A nanobody against a phosphate-binding protein

The target is the substrate-binding protein of a phosphate ABC transporter from Colwelliaceae. The site is a mostly helical surface where lysines lie among aromatic and small polar side chains.

Target sequence: MNKLKLLLLSSCFTAFSSQAVTVIVHPSNADALDKKAVKKIFLGKTKKFPNGDEAIPIDLKSGQLRGDFLKAVVGKSESQFKAYWSKLVFTGKGQAPRSVDSEAEIVDLISKNPNLIGYVSDGAVNDSVKSVGQF

Starting nanobody: EVQLVESGGGVVQPGGSLRLSCAASGFTFSKRPMYWYRQAAGIERELIAAIDESGSTWYVDSVKGRFTISRDNSENTMYLQMNSLRAEDTGLYYCATPEWSEDEDFKDYWGQGTLVTVSS

Backbone model:
Amino acid sequence: MNKLKLLLLSSCFTAFSSQAVTVIVHPSNADALDKKAVKKIFLGKTKKFPNGDEAIPIDLKSGQLRGDFLKAVVGKSESQFKAYWSKLVFTGKGQAPRSVDSEAEIVDLISKNPNLIGYVSDGAVNDSVKSVGQF
Amino acid sequence: EVQLVESGGGVVQPGGSLRLSCAASGFTFSKRPMYWYRQAAGIERELIAAIDESGSTWYVDSVKGRFTISRDNSENTMYLQMNSLRAEDTGLYYCATPEWSEDEDFKDYWGQGTLVTVSS
């Protein structure tokens, strides 16, 4: 009985090898954002931060970090996310998030514009941006 | 209940053509958007074409100019004309109609799919 539980605990620790995703905003943004709020912004279901200011999501074009963010925060695979936005754009109900090539570009853009929200790996966070959560 | 039945799949050579059909029942066809998805082996389904109630269309870049989606509201049938077929078009083709809500993501209703194999 105890050996079986110990094996399950060991398997759980080894399965936790994926990188954490950090959601970032401009340092002047005082909002507290939970996962649900970030998801709604990235799905275009809300266009504003809780403080009423415009919220503009910035995405990555590709990569493991993007897949991790979409699964953990948005609850969609990359294919599902593409289909979601293709349908919304097709029906005139929204505009897909702008996508960029690198985490460094996300940090740079967000450091200069208080209306942006994006995501990076923990190691990419610096003093020019504010973390609103790890997911 | 919503039912979607795809047909028209088969084996074709590269450069060939196929026309897929999707017969629909259990909803007001003329008032619903319709979609085609493609699923290659080992890959998730991808949206490749859409047509709305007014006949406006959308295509993913990889099929644009080669595929034409259309609908016949009198026959409750959607079509996909596939021209200039390539090996990468091989896969299972599904028609779908979505149910969308403000608080949930799309809930798609699916057919069983029709297989398209492009091989020499």
């Amino acid at each position: 009985m105890n050996k079986l539980k110990l094996l399950l605990l060991s398997s759980c620790f080894t399965a936790f090898s994926s990188q954490a995703v950090t959601v970032i905003v401009h340092p002047s943004n005082a909002d507290a954002l939970d996962k649900k709020a970030v998801k709604k912004i990235f799905l275009g279901k809300t266009k504003k931060f809780p403080n009423g200011d415009e919220a503009i999501p910035i995405d990555l074009k590709s990569g493991q970090l993007r897949g991790d963010f979409l699964k953990a925060v948005v609850g969609k695979s990359e294919s599902q996310f593409k289909a979601y936005w293709s349908k919304l754009v097709f029906t005139g109900k929204g505009q897909a998030p702008r996508s960029v090539d690198s985490e460094a570009e996300i940090v740079d853009l967000i450091s200069k514009n208080p209306n942006l929200i994006g995501y990076v790996s923990d190691g990419a966070v610096n003093d020019s941006v504010k973390s609103v959560g790890q997911f | 209940e919503v039912q979607l039945v795809e047909s028209g799949g088969g084996v074709v050579q590269p450069g060939g053509s196929l026309r897929l059909s999707c017969a629909a029942s259990g909803f007001t066809f003329s008032k619903r958007p319709m979609y085609w998805y493609r699923q290659a082996a080992g890959i998730e389904r991808e949206l490749i074409a859409a047509i709305d109630e007014s006949g406006s269309t959308w295509y993913v870049d990889s099929v644009k100019g080669r595929f034409t989606i259309s609908r016949d509201n009198s026959e409750n049938t959607m079509y996909l004309q596939m021209n200039s077929l390539r090996a990468e078009d091989t896969g299972l083709y599904y028609c779908a109609t979505p149910e969308w809500s403000e608080d949930e993501d799309f809930k798609d209703y699916w057919g069983q799919g029709t297989l398209v194999t492009v091989s020499s």

Residues are numbered sequentially along each chain, without an antibody scheme. All structures and binding changes here are computed predictions rather than measurements. Each variant carries substitutions in the nanobody and is compared with the reference, the best design so far, beginning with the starting sequence.

With T57F in CDR2 and D105E and D108E in CDR3, predicted affinity falls. In the reference, Asp105 and Asp108 form salt bridges with target Lys45 and Lys87, respectively, while Thr57 grazes target Phe90. The variant cannot be placed reliably. Since both charges survive, the longer acids or the bulky new ring may be responsible.

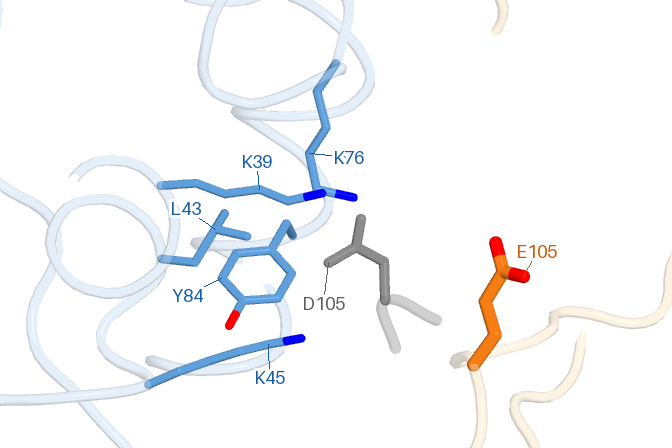
D105E overlaid on the reference pose, with the old side chain gray, the new one orange, and target residues including Lys39, Lys45 and Lys76 blue. In every panel, a dashed line is a polar contact in that particular model; the discussion ignores those that don't recur across predictions.

Pairing Y35W in CDR1 with D108Y gives a variant predicted to bind much more weakly. Both original residues meet target Lys87, Tyr35 by packing and Asp108 by charge. No dependable complex emerges, but removing the acid while enlarging both side chains plausibly leaves that lysine crowded and short of a partner.

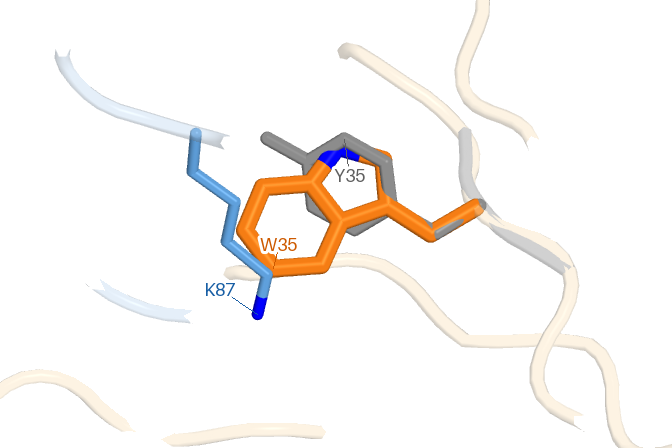
Y35W overlaid on the reference pose beside target Lys87.

When D105W accompanies D108Y, predicted affinity drops sharply. Neutral aromatic rings cannot reproduce the salt bridges to target Lys45 and Lys87. Lost charge pairing is a reasonable explanation, although the variant's position is too uncertain to show new contacts.

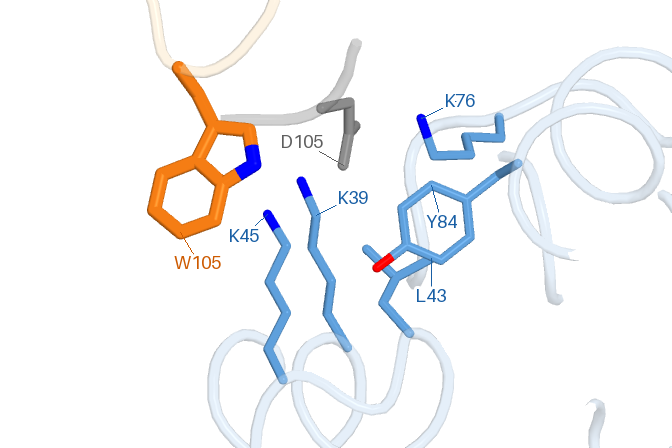
D105W superimposed on the reference pose near target Lys39, Lys45 and Tyr84.

The variant with Y35G and D105I is predicted to bind more weakly. Glycine removes the ring that lies against target Lys87, and isoleucine removes the charge facing target Lys45. Either could matter, and there is no trustworthy arrangement to inspect.

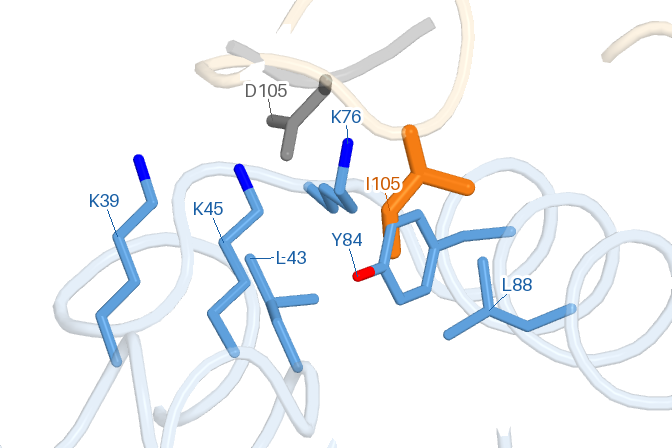
D105I overlaid on the reference pose near target Lys45, Tyr84 and Leu88.

W58Y in CDR2 and F106E in CDR3 leave predicted affinity about level, so the reference stays. Tyr58 keeps the tryptophan's packing against target Ser86 and Phe90 and adds a hydrogen bond to that serine. Glu106 trades packing against target Tyr84 and Lys87 for a salt bridge to the lysine, which loses its contact with nanobody Leu47. The gains and losses may cancel.

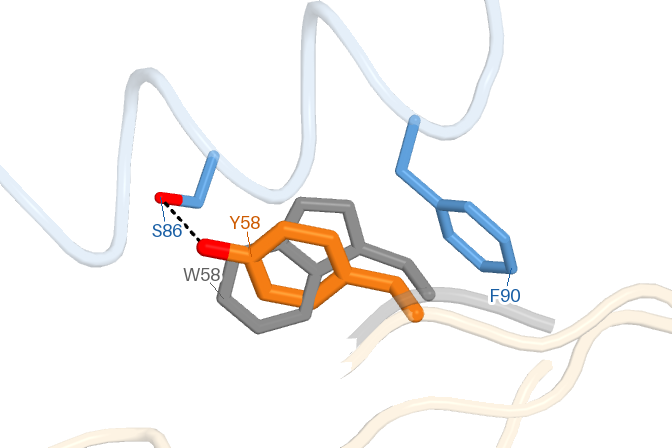
W58Y beside target Ser86 and Phe90.

Predicted affinity falls with Y35D and D105L. The ring against target Lys87 and the acid paired with target Lys45 are both gone, and the binding geometry is unresolved. An acid at position 35, though potentially near a lysine, apparently does not compensate.

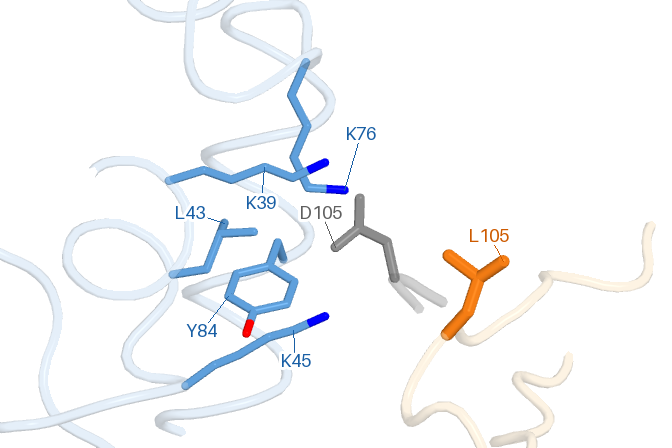
D105L superimposed on the reference pose near target Lys39, Leu43 and Lys45.

Combining Y35W with F106P gives a variant predicted to bind more tightly, and it becomes the reference. Trp35 keeps the packing against target Lys87 and also reaches Phe90, while nanobody Pro33 gains contact with target Thr91. Pro106 gives up the phenylalanine's packing and only brushes target Lys45 and Tyr84. Proline restricts the backbone and may help shape CDR3, but the two effects cannot be separated here.

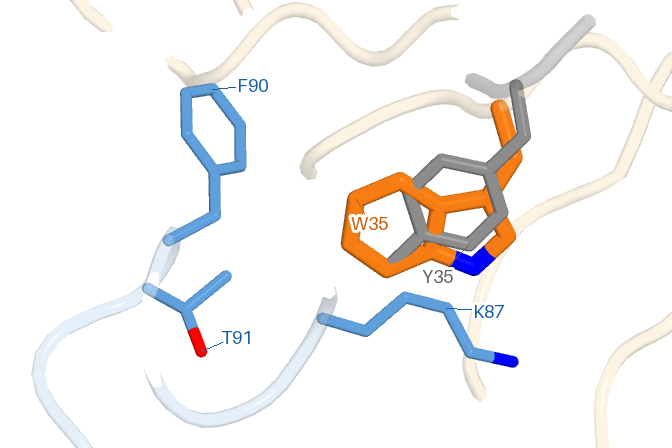
Y35W among target Lys87, Phe90 and Thr91.

With P33D in CDR1 and A50V and D52N in CDR2, binding is predicted to weaken. Asp33 still meets target Thr91, but positions 50 and 52 loosen against target Phe90, and Trp35 loses its packing there. Nanobody Ser56 gains contact with that ring, and several framework contacts change. The close fit around the target's Phe90 may have been disturbed.

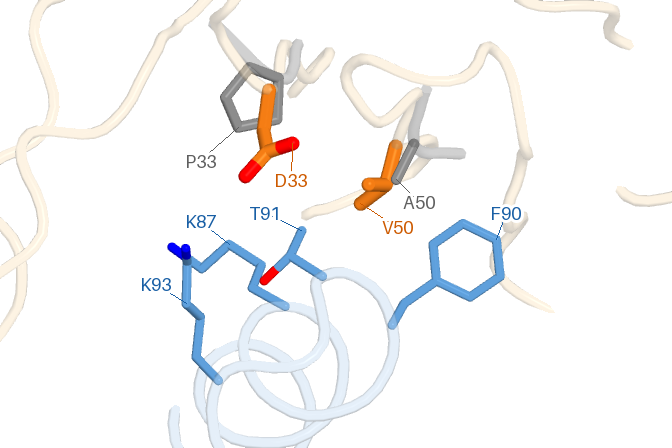
P33D and A50V with target Lys87, Phe90, Thr91 and Lys93.

W35Y, S101T and P106F together lower predicted affinity. Phe106 lies against target Tyr84, Lys87 and Leu88, yet position 35 loses target Phe90 and Pro33 loses target Thr91. Position 101, in CDR3, makes no lasting contact as serine or threonine. More packing at 106 thus does not guarantee a better prediction.

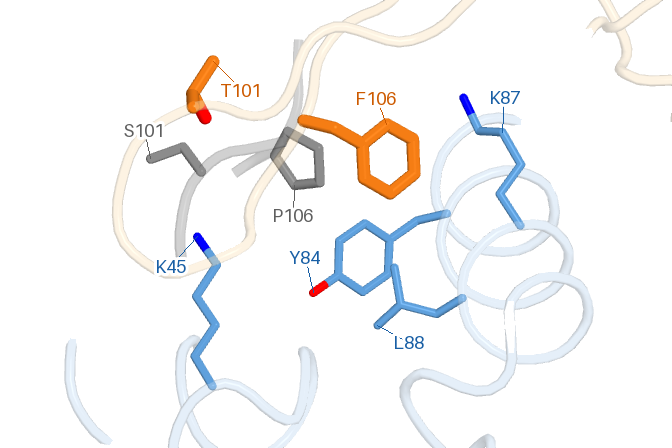
P106F and S101T with target Lys45, Tyr84, Lys87 and Leu88.

With D52K and the CDR3 substitution P98T, predicted affinity rises, and both are carried forward. Lys52 keeps the packing against target Phe90 and adds a hydrogen bond to its backbone. Thr98 hydrogen-bonds to target Lys87, where proline had no stable contact. Nearby, Trp100 settles against target Lys87 and Leu88, and the Ser101 backbone bonds to target Lys45 as Asp105 lets go of it. Either new side chain, or this adjustment of the loop, could explain the gain.

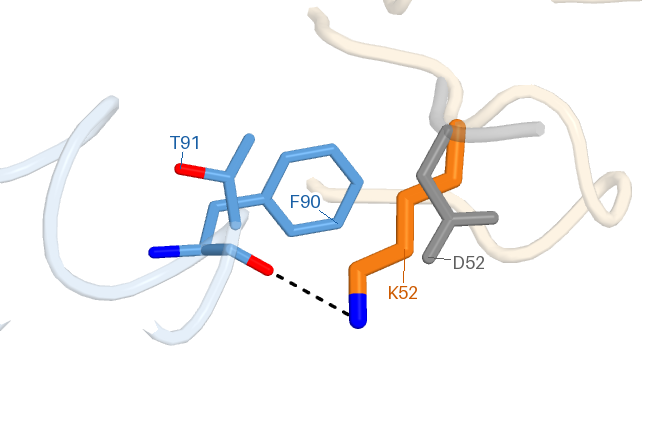
D52K beside target Phe90 and Thr91.

A variant carrying I51M in CDR2, S101N and D108S is predicted to bind far more weakly. Position 51 skims target Phe90 before and after. Asn101, however, loses the backbone hydrogen bond to target Lys45, Ser108 loses the salt bridge to target Lys87, and Trp58 comes off target Ser86. The poorer pairing with both lysines is the likeliest cause.

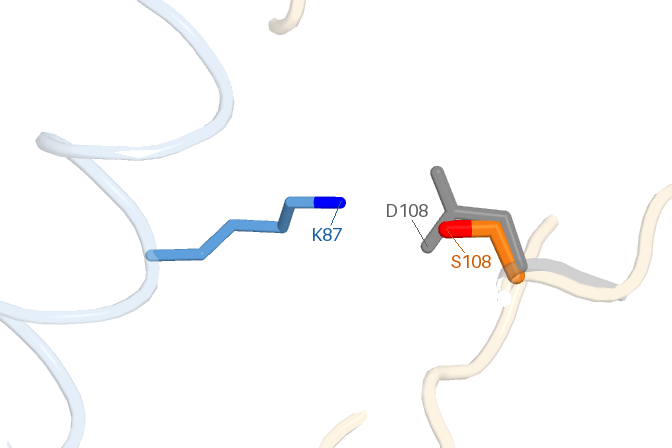
D108S beside target Lys87.

K52W with W100N brings a large fall in predicted affinity. In the reference, Lys52 bonds to the backbone of target Phe90, and Trp100 in CDR3 covers target Lys87, Leu88 and Lys93. The variant has no reliable placement, but tryptophan may be too bulky at 52, and asparagine offers much less packing surface at 100.

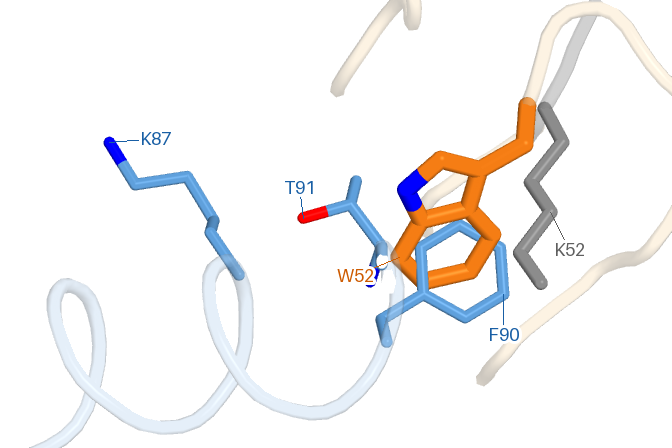
K52W overlaid on the reference pose near target Lys87, Phe90 and Thr91.

W35Y, K52D and T57S yield tighter predicted binding, making this variant the reference. Tyr35 keeps target Lys87 but gives up Phe90. Asp52 rests against target Phe90 without the backbone hydrogen bond, and Ser57 only grazes that residue, as threonine did. These contacts do not explain the improvement, though the result shows that Trp35 and Lys52 are dispensable in this setting.

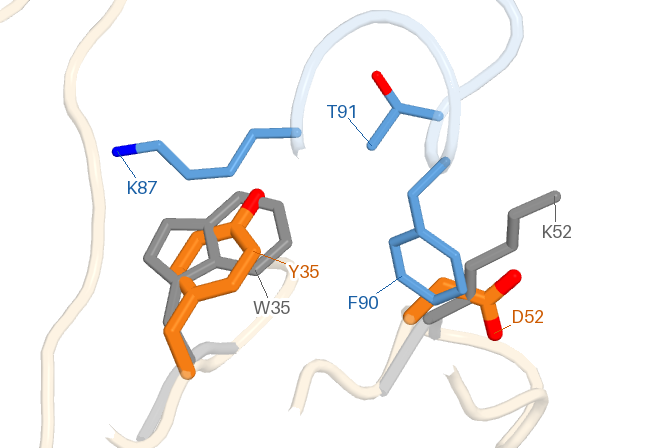
W35Y and K52D with target Lys87, Phe90 and Thr91.

Predicted affinity falls steeply with Y35L and S57R. Leu35 still lies against target Lys87, and Arg57 remains at the fringe of target Phe90, so the contacts reveal little. Leucine may cover the lysine less well than a flat ring, or arginine's charge may be unwelcome near a lysine-rich surface.

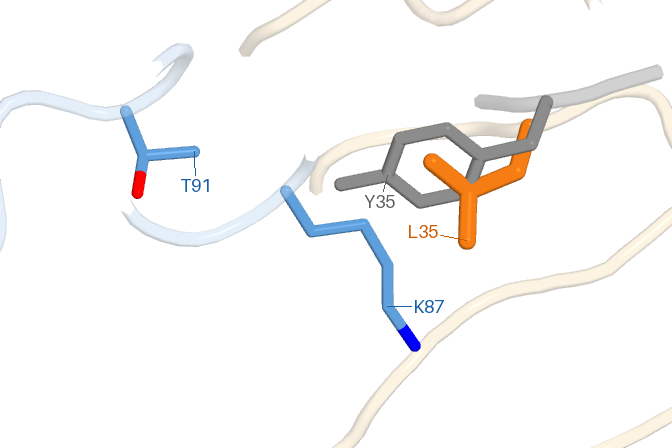
Y35L beside target Lys87 and Thr91.

D52W and the CDR3 substitution E104Y are predicted to weaken binding greatly. Trp52 keeps contact with target Phe90 and adds Thr91, while Tyr104 retains the backbone hydrogen bond to target Lys45. With no contact lost, the cost may come from added bulk or from removing two negative charges near a positive site.

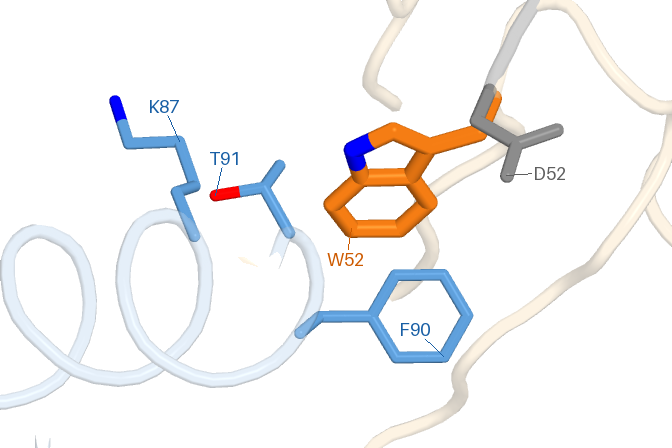
D52W among target Lys87, Phe90 and Thr91.

With D52Y, S56G and D105S, the nanobody is predicted to bind much more weakly. In CDR2, position 52 still rests against target Phe90 and position 56 still brushes it. Asp105, which in this reference forms salt bridges with target Lys39 and Lys76, becomes a serine that hardly reaches target Lys39 and Lys45, and the nanobody shifts on the site. Losing those bridges may loosen the hold of CDR3.

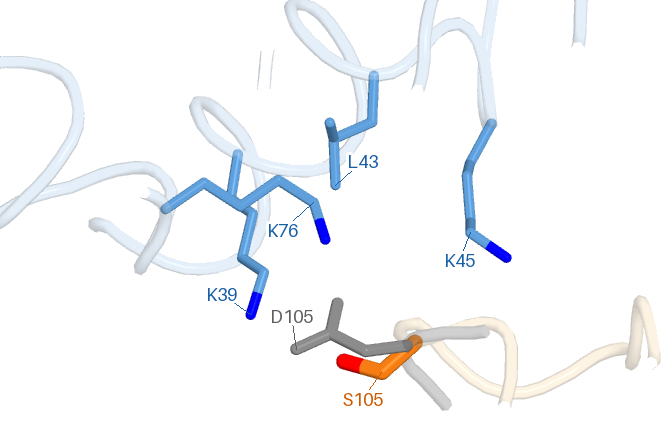
D105S with target Lys39, Leu43, Lys45 and Lys76.

The best design overall is the one produced by W35Y, K52D and T57S. Because two of those substitutions restore starting residues, it differs from the start only by T57S, P98T and F106P, and it is predicted to bind far more tightly.

Final nanobody: EVQLVESGGGVVQPGGSLRLSCAASGFTFSKRPMYWYRQAAGIERELIAAIDESGSSWYVDSVKGRFTISRDNSENTMYLQMNSLRAEDTGLYYCATTEWSEDEDPKDYWGQGTLVTVSS

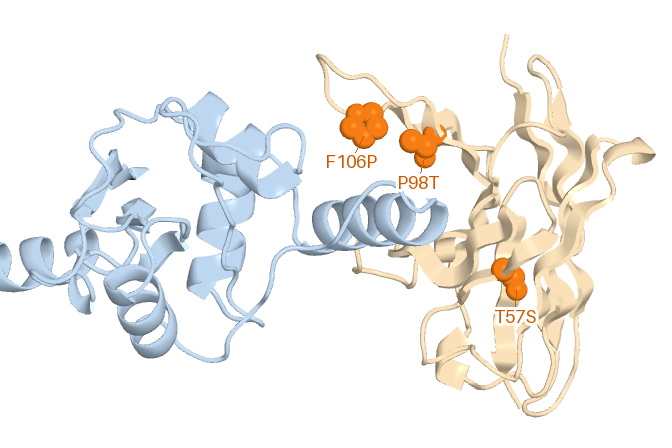
The whole final complex, with the target pale blue, the nanobody pale orange, and side chains that differ from the start as orange spheres.

So what does this target want from a binder? The predictions favor surrounding its Lys87 with complementary chemistry: aromatic packing from nanobody Tyr35 and Trp100, hydrogen bonds from Tyr37 and Thr98, and a salt bridge from Asp108. CDR3 also serves the other lysines, pairing Asp105 with target Lys39 and Lys76 and offering the backbone of Ser101 and Glu104 to target Lys45. A compact Pro106 fits against target Tyr84.

Around target Phe90, the favored arrangement is a small Ala50, a charged residue at 52 and an aromatic ring at 58, with a small serine at 57 and Pro33 against neighboring target Thr91. The framework completes the interface, with Glu44, Arg45 and Leu47 meeting target Ser77, Ser79 and Ala83.

The predictions disfavor replacing the aspartates at 105 and 108, giving up the aromatic ring at 35, or placing an aromatic residue at 52 or a large one at 57. Since every variant combines substitutions, these preferences are inferred from recurring patterns, and no single substitution's contribution is established.